Q: A proline in a loop, flanked by isoleucine and alanine, marks this site on diadenosine tetraphosphate (Ap4A) hydrolase from Weissella viridescens.

The target sequence is: MADDIFDKIIASEIPAYKVYEDEDVLAFLDLSQANPGHTLLVPKADVPDIFAYDDDLAQRVLTKIPKVARAIKASDDKIIGMNILMNNGEAAGQSVFHSHIHLIPRYKDDGLNLPAPSEEHPVSDEVYKERAAKISAQFSKE

The starting 67-residue minibinder is: SKQTFRSFFGKGAVDMFHNFFVEKMKKIGKLTPEKAAELRALLESMQEMTLDEFLKANDELMKKFLQ

Here is the predicted structure of the unmutated complex.
């Protein structure tokens, strides 16, 4: 992949409001700030999405999420919750194919609406069991 | 995608990038009022570039003002 916008932010070739950095990750403010303190956490490794993480990368990157989340929460006593999400793939809303994790502080009556299913689609017990089994079977293919 | 410099970085995009380059020019001893004004005009002209066009233009700004 050619250098993406997050690669350039990591290299300090484009400005960002950085909040945390180590050898494996960079965290910086999302520029919308519709919810104050909304932060992006990106791996310095150039992987597109969650499906490209191996165990070592996951350990080095994902273990930083609680640390950054606690710092954000501690910075403002009005923060009473947080959404943590990662969009993986275009269908899920990913537009930059460098993995990034949103840490979105939540405030009383903040009005933020995240996409969520509004309709239930119940199926038979047999279909639930079939769906569960198809997923479970993937863990034995190693 | 179809995002531009302005739409991705928001309404403060020009100010954000101007401050970024001004601070870097200060650190290397190359800031002048003339360079700061030229930089702002260039950034203003870039607002409707696509992100891909802008990233290439930003590389040229780095060469022009920080070398």
């Amino acid at each position: 992949m050619a250098d993406d916008i997050f690669d350039k932010i990591i290299a300090s070739e484009i400005p960002a409001y950085k909040v945390y950095e180590d050898e494996d990750v960079l965290a910086f403010l999302d520029l919308s700030q519709a919810n104050p303190g909304h932060t992006l956490l990106v791996p310095k490794a150039d992987v597109p999405d969650i499906f490209a993480y191996d165990d070592d990368l996951a350990q080095r990157v994902l273990t930083k999420i609680p640390k950054v989340a606690r710092a954000i929460k501690a910075s403002d006593d009005k923060i009473i919750g947080m959404n943590i999400l990662m969009n993986n793939g275009e269908a899920a809303g990913q537009s930059v194919f460098h993995s990034h994790i949103h840490l979105i502080p939540r405030y009383k009556d903040d009005g933020l609406n995240l996409p969520a299913p509004s309709e239930e689609h119940p199926v038979s017990d047999e279909v639930y069991k079939e769906r569960a089994a198809k997923i479970s079977a993937q863990f034995s293919k190693e | 995608s179809k995002q531009t410099f302005r739409s991705f970085f928001g309404k403060g995009a020009v100010d954000m990038f101007h401050n970024f380059f001004v601070e870097k020019m200060k650190k290397i001893g190359k800031l002048t009022p003339e360079k700061a004004a030229e930089l702002r005009a260039l950034l203003e002209s870039m607002q409707e570039m696509t992100l891909d066009e802008f990233l290439k233009a930003n590389d040229e700004l780095m060469k022009k003002f920080l070398q």

How do they meet?

A: All structures and outcomes here are computed predictions, with nothing measured in a lab. The binder's second helix covers that proline, target P15, while its first and fourth helices meet target I5.

Q: The first design changes F to L at position 9 and L to V at position 51. Binder F9 touches target I5 and L31, while L51 grazes I5. What happens?

A: It ranks worse, so the start remains the baseline. Binder V51 settles against target I5, but L9 keeps only target L31. Leucine may be too small to span that patch.

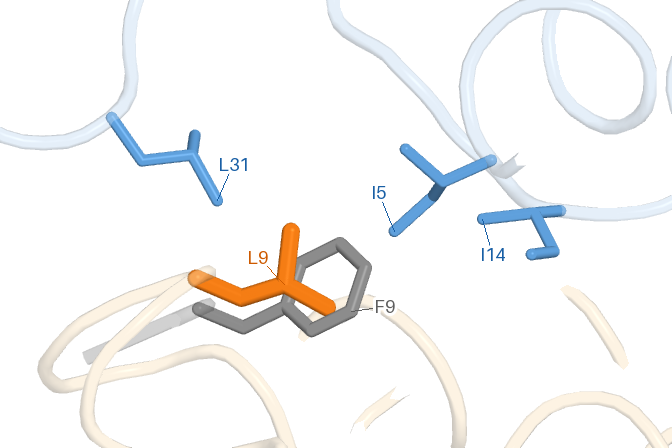
F to L at position 9, with the old side chain gray, the new one orange, and target I5, I14 and L31 blue. Only one of the repeated predictions is pictured each time, with dashes for its possible hydrogen bonds; the text follows the consensus of the predictions, so the two can differ.

Q: What about M to F at position 16 and L to V at position 55? The methionine lies on target P15, Y17 and L31, the leucine on target I5 and K8.

A: Predicted binding is stronger, and this becomes the baseline. Both positions keep their partners. A rigid ring may suit the proline and tyrosine better than flexible methionine, though either edit could be responsible.

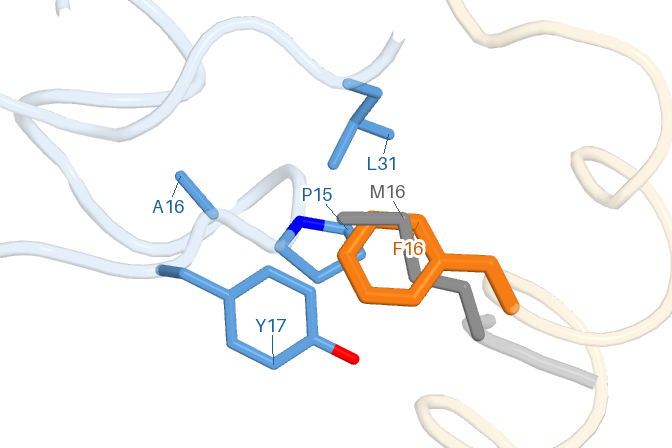
M to F at position 16, beside target P15, A16, Y17 and L31.

Q: Next come F to R at position 20, L to F at position 51 and D to E at position 59. Binder F20 covers target E13 and P15, L51 meets target I5, and D59 forms a salt bridge with target K8.

A: This ranks far worse, and the binder has no reliable placement. Putting a charge where a ring packed may hurt, but there are no contacts to confirm it.

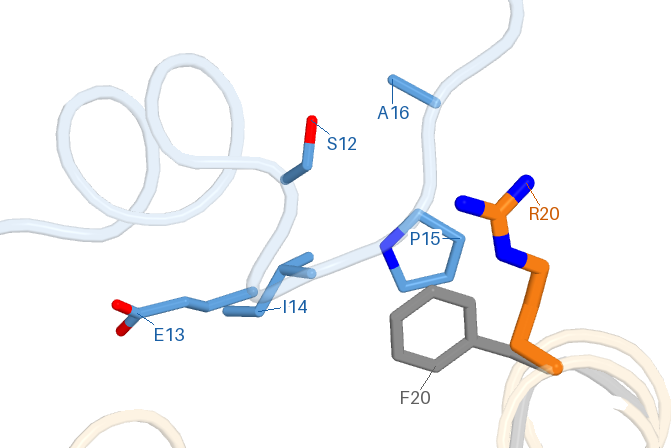
F to R at position 20, overlaid on the earlier pose, near target E13, I14 and P15.

Q: Suppose F to R at position 20 comes with K to L at position 24, whose lysine just brushes target S12?

A: Predicted binding is far weaker. Binder R20 keeps target P15 but loses E13, L24 makes no lasting contact, and F54 picks up target I14. Arginine probably replaces the ring's nonpolar face poorly, even beside a glutamate.

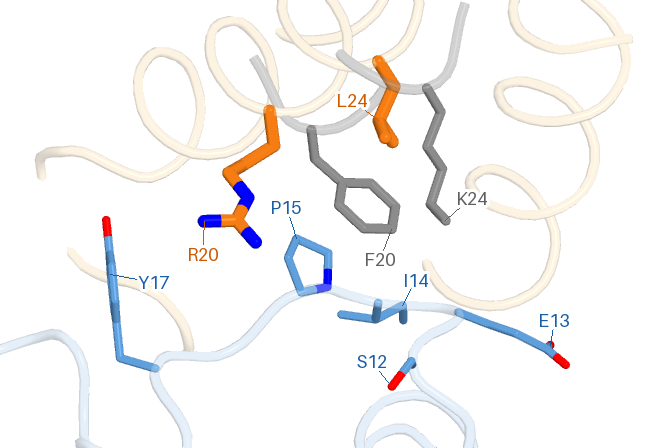
F to R at position 20 and K to L at position 24, near target S12, E13 and P15.

Q: How about Q to L at position 3, F to W at position 9 and L to F at position 51? Binder Q3 hydrogen-bonds to target S95, F9 touches target I5, I14 and L31, and L51 meets I5.

A: By the model, it is far less likely to bind, and no trustworthy pose emerges. The larger rings might crowd each other around target I5.

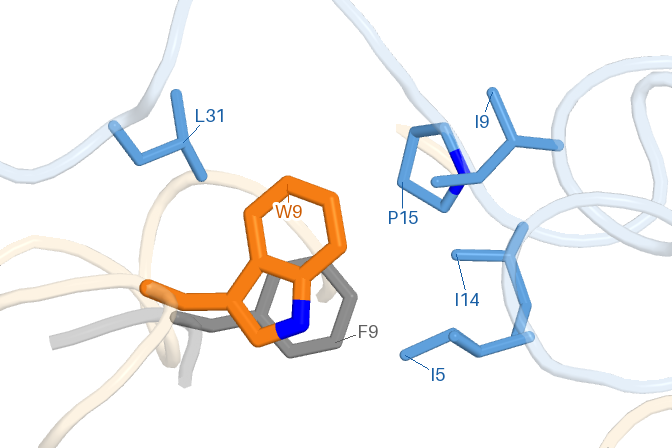
F to W at position 9, near target I5, I14 and L31.

Q: And L to Y at binder position 31, in a loop, with Q to L at position 47, in the third helix? Neither old residue consistently touches the target.

A: The pair is predicted to boost binding and joins the baseline. Neither new residue holds a target contact, and binder Q3 stops packing against target S95. The contacts don't explain the gain.

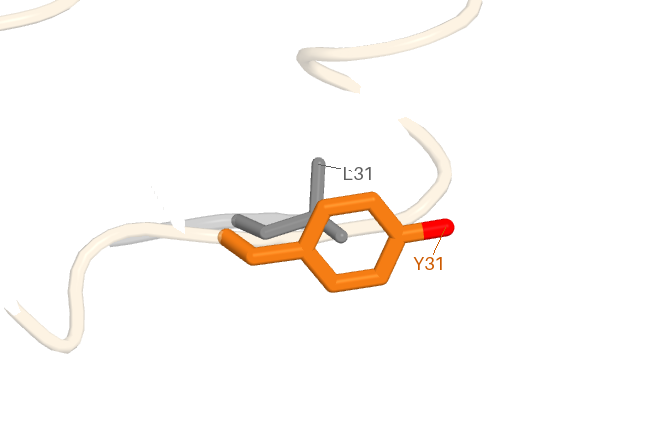
L to Y at binder position 31, with no target residue close enough to draw.

Q: What of F to V at position 8 and F to R at position 17? Binder F8 rests on target I5 and F6, and F17 on target I14 and P15.

A: The design ranks far worse, with no dependable pose. Removing both rings probably strips away much of the cover for these hydrophobic residues.

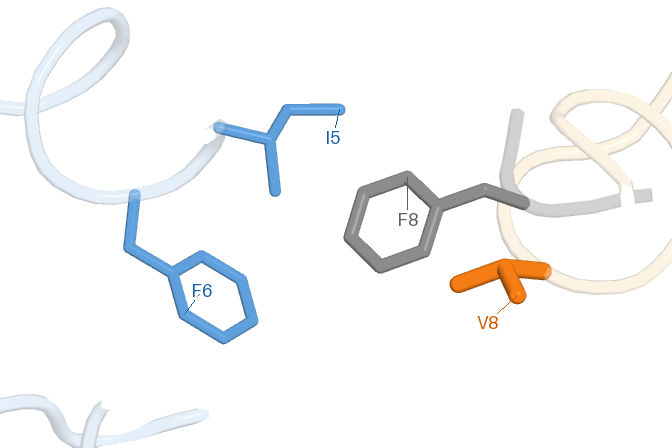
F to V at position 8, beside target I5 and F6.

Q: Take F to Y at position 20 and N to H at position 58. Binder F20 covers target E13 and P15, while N58 hydrogen-bonds to the E13 backbone and touches target I14.

A: Together they are predicted to diminish binding greatly. Binder Y20, H58 and M62 all let go of target E13, and F9 loses target I14, although Q3 gains packing on target S95 and F54 on target I5. A looser hold on the loop is a plausible cause.

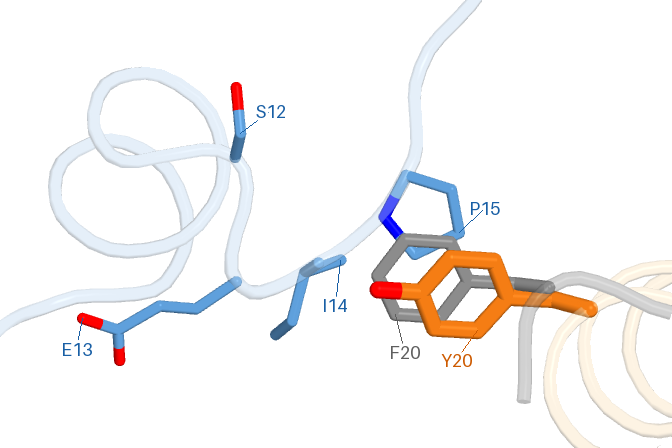
F to Y at position 20, near target E13, I14 and P15.

Q: What if F to Y at position 20 comes instead with M to F at position 62, where methionine leans on target E13?

A: Predicted binding is again far weaker. Binder Y20 keeps target P15 and trades E13 for a hydrogen bond to the S12 backbone. Binder F62 stays on E13, and F54 gains target I5. The hydroxyl may pull the ring out of place, though tyrosine never appears alone.

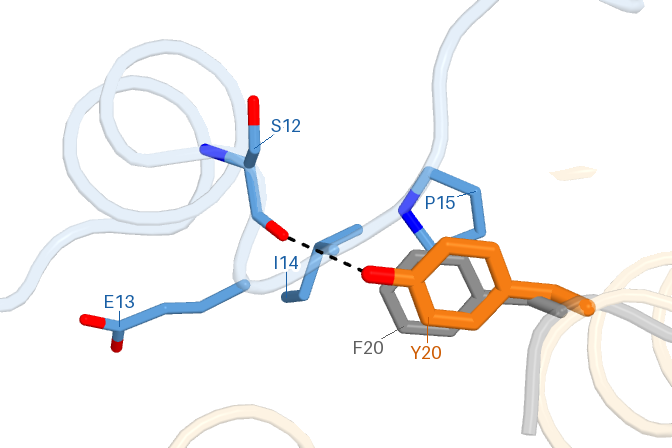
F to Y at position 20, near target S12, E13 and P15.

Q: Now Q to E at position 3, F to Y at position 16 and V to L at position 55. Binder Q3 hydrogen-bonds to target S95, F16 spans target P15, A16, Y17 and L31, and V55 meets target I5 and K8.

A: It ranks far worse. Binder Y16 hydrogen-bonds to the backbone of target P15 and A16, but E3 merely rests on target S95, L55 swaps target K8 for D4, and N58 loses target I14. The new bonds may not repay the cost of taking a hydroxyl out of water.

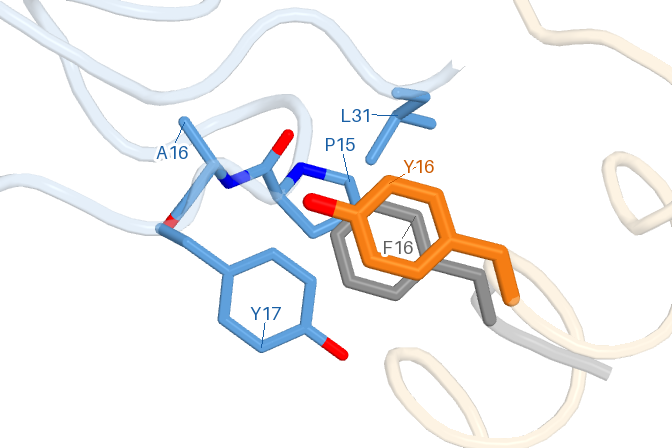
F to Y at position 16, beside target P15, A16, Y17 and L31.

Q: How does S to L at position 1 fare with F to R at position 17? The serine skims target S95, and the ring sits on target I14 and P15.

A: It is less likely to bind, by the model, and the pose shifts. Binder L1 meets target L85 and makes a backbone hydrogen bond to target N87, while F8 gains target L40. Binder F54 reaches target I14, but R17 and F9 lose it, which may outweigh the additions.

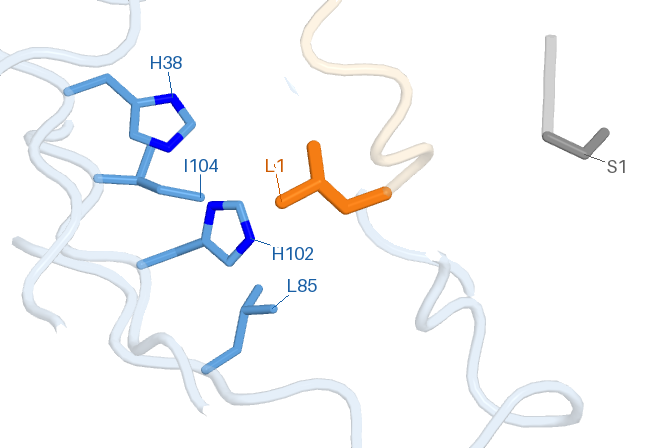
S to L at position 1, with the old binder overlaid on the new pose, near target H38, L85, H102 and I104.

Q: Consider Q to P at position 3, F to Y at position 21 and F to L at position 54. Binder Q3 hydrogen-bonds to target S95, F21 has no regular partner, and F54 grazes target I5 and I14.

A: This ranks better and becomes the baseline. Binder P3 rests against target S95, Y21 stays off the interface, L54 grazes target I5, and F20 gains target I14. Proline may stiffen the binder's tail, or F20 may sit better, but no single edit can take the credit.

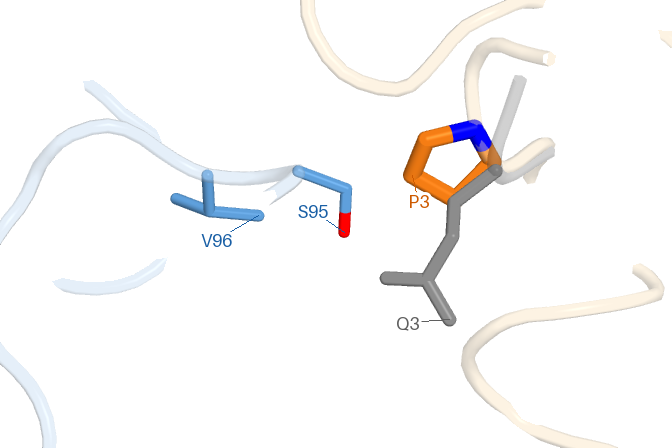
Q to P at position 3, beside target S95 and V96.

Q: What about F to Y at position 16 and V to L at position 55, now with K to E at position 63? Binder F16 and V55 have the same partners as before, and K63 has no steady one.

A: Predicted binding is much weaker. Binder Y16 loses target P15 and A16, L55 again exchanges target K8 for D4, and E63 finds no partner. The repeat points to the tyrosine, the leucine or both fitting poorly.

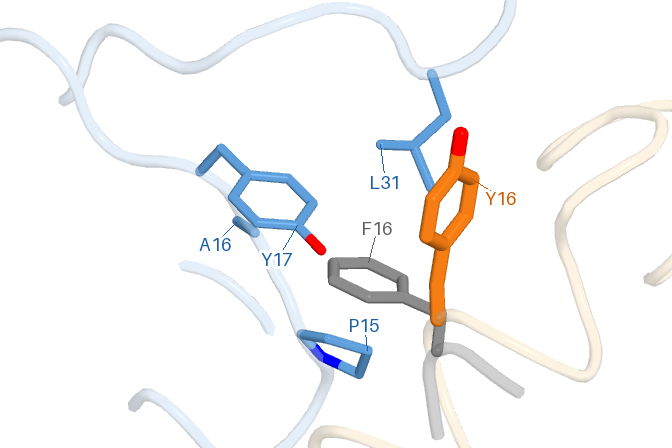
F to Y at position 16, near target P15, A16, Y17 and L31.

Q: And F to L at position 16, the ring on target P15, A16, Y17 and L31, with L to E at position 54, which brushes target I5?

A: The model makes this far less likely to bind. Binder L16 keeps only target P15 and Y17, and F9 loses target I14. Binder E54 still brushes I5, and L51 now presses on it. Leucine probably covers too little, and a charge may be unwelcome beside isoleucine.

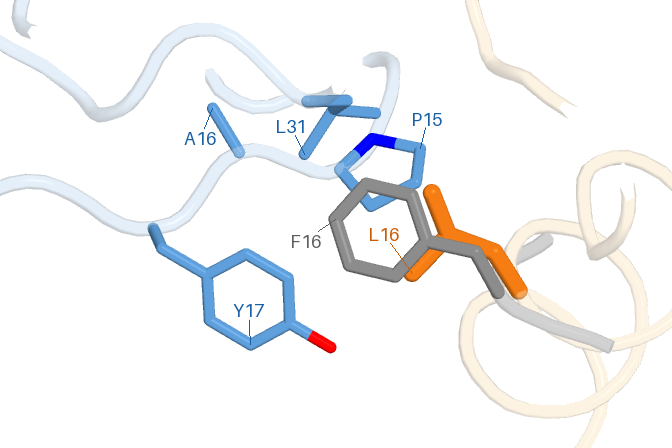
F to L at position 16, beside target P15, A16, Y17 and L31.

Q: What follows from K to P at position 2 and K to E at position 63? Neither lysine keeps contact with the target.

A: Predicted binding is about unchanged, and the baseline stays. Neither replacement engages the target, and the result suggests binder E63 has little part in the earlier drop.

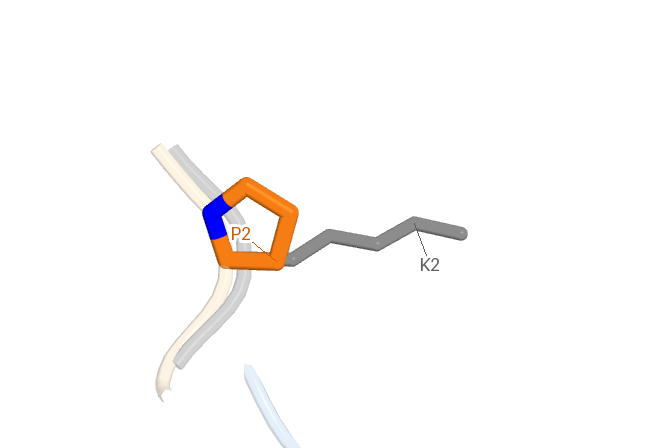
K to P at position 2, with no target residue close enough to draw.

Q: How about F to Q at position 9 and F to W at position 20? Binder F9 touches target I5, I14 and L31, and F20 covers target E13, I14 and P15.

A: These edits are predicted to diminish binding sharply. Binder Q9 keeps only target L31 and W20 loses target I14, while L51 gains target I5. Polar glutamine probably suits this greasy patch badly, and tryptophan may be too bulky for the loop.

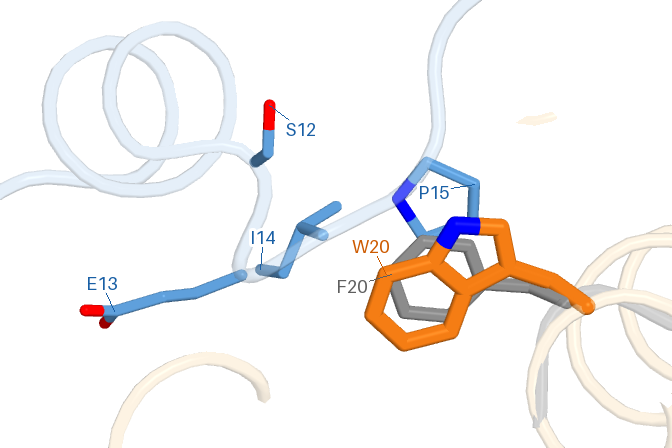
F to W at position 20, near target E13, I14 and P15.

Q: Which design is best overall?

A: The baseline carrying binder P3, F16, Y21, Y31, L47, L54 and V55 ranks far better than the start, and its interface is predicted with confidence.

Its sequence is: SKPTFRSFFGKGAVDFFHNFYVEKMKKIGKYTPEKAAELRALLESMLEMTLDELVKANDELMKKFLQ

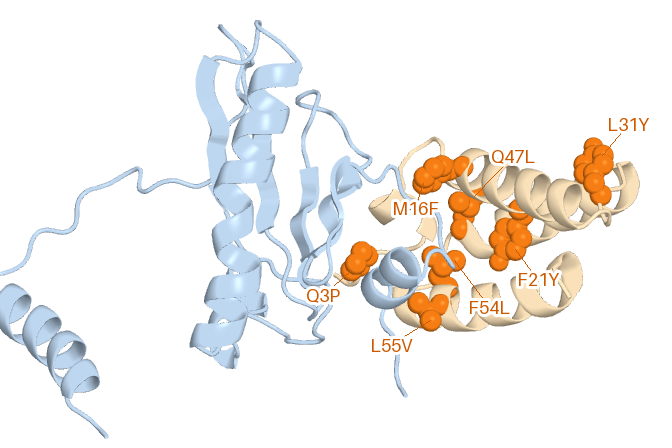
The whole final complex, with the target pale blue, the binder pale orange and side chains that differ from the start as orange spheres.

Q: What does this target want from a binder?

A: The predictions favor phenylalanines over its hydrophobic patch. Binder F16, F17 and F20 surround target P15, F9 bridges target I5, I14 and L31, and F8 meets target F6. On the binder's fourth helix, they favor keeping compact V55 against target I5 and K8, the N58 amide bonded to the target E13 backbone, acidic D59 paired with target K8, and nonpolar M62 against E13.

They disfavor designs with arginine at binder position 17 or 20, tyrosine at 16 or 20, or smaller side chains replacing the rings at 8, 9 or 16, although each of those edits comes with others. Added hydrogen bonds do not appear to make up for disturbed packing, so the predictions favor preserving the rings and varying positions outside that core.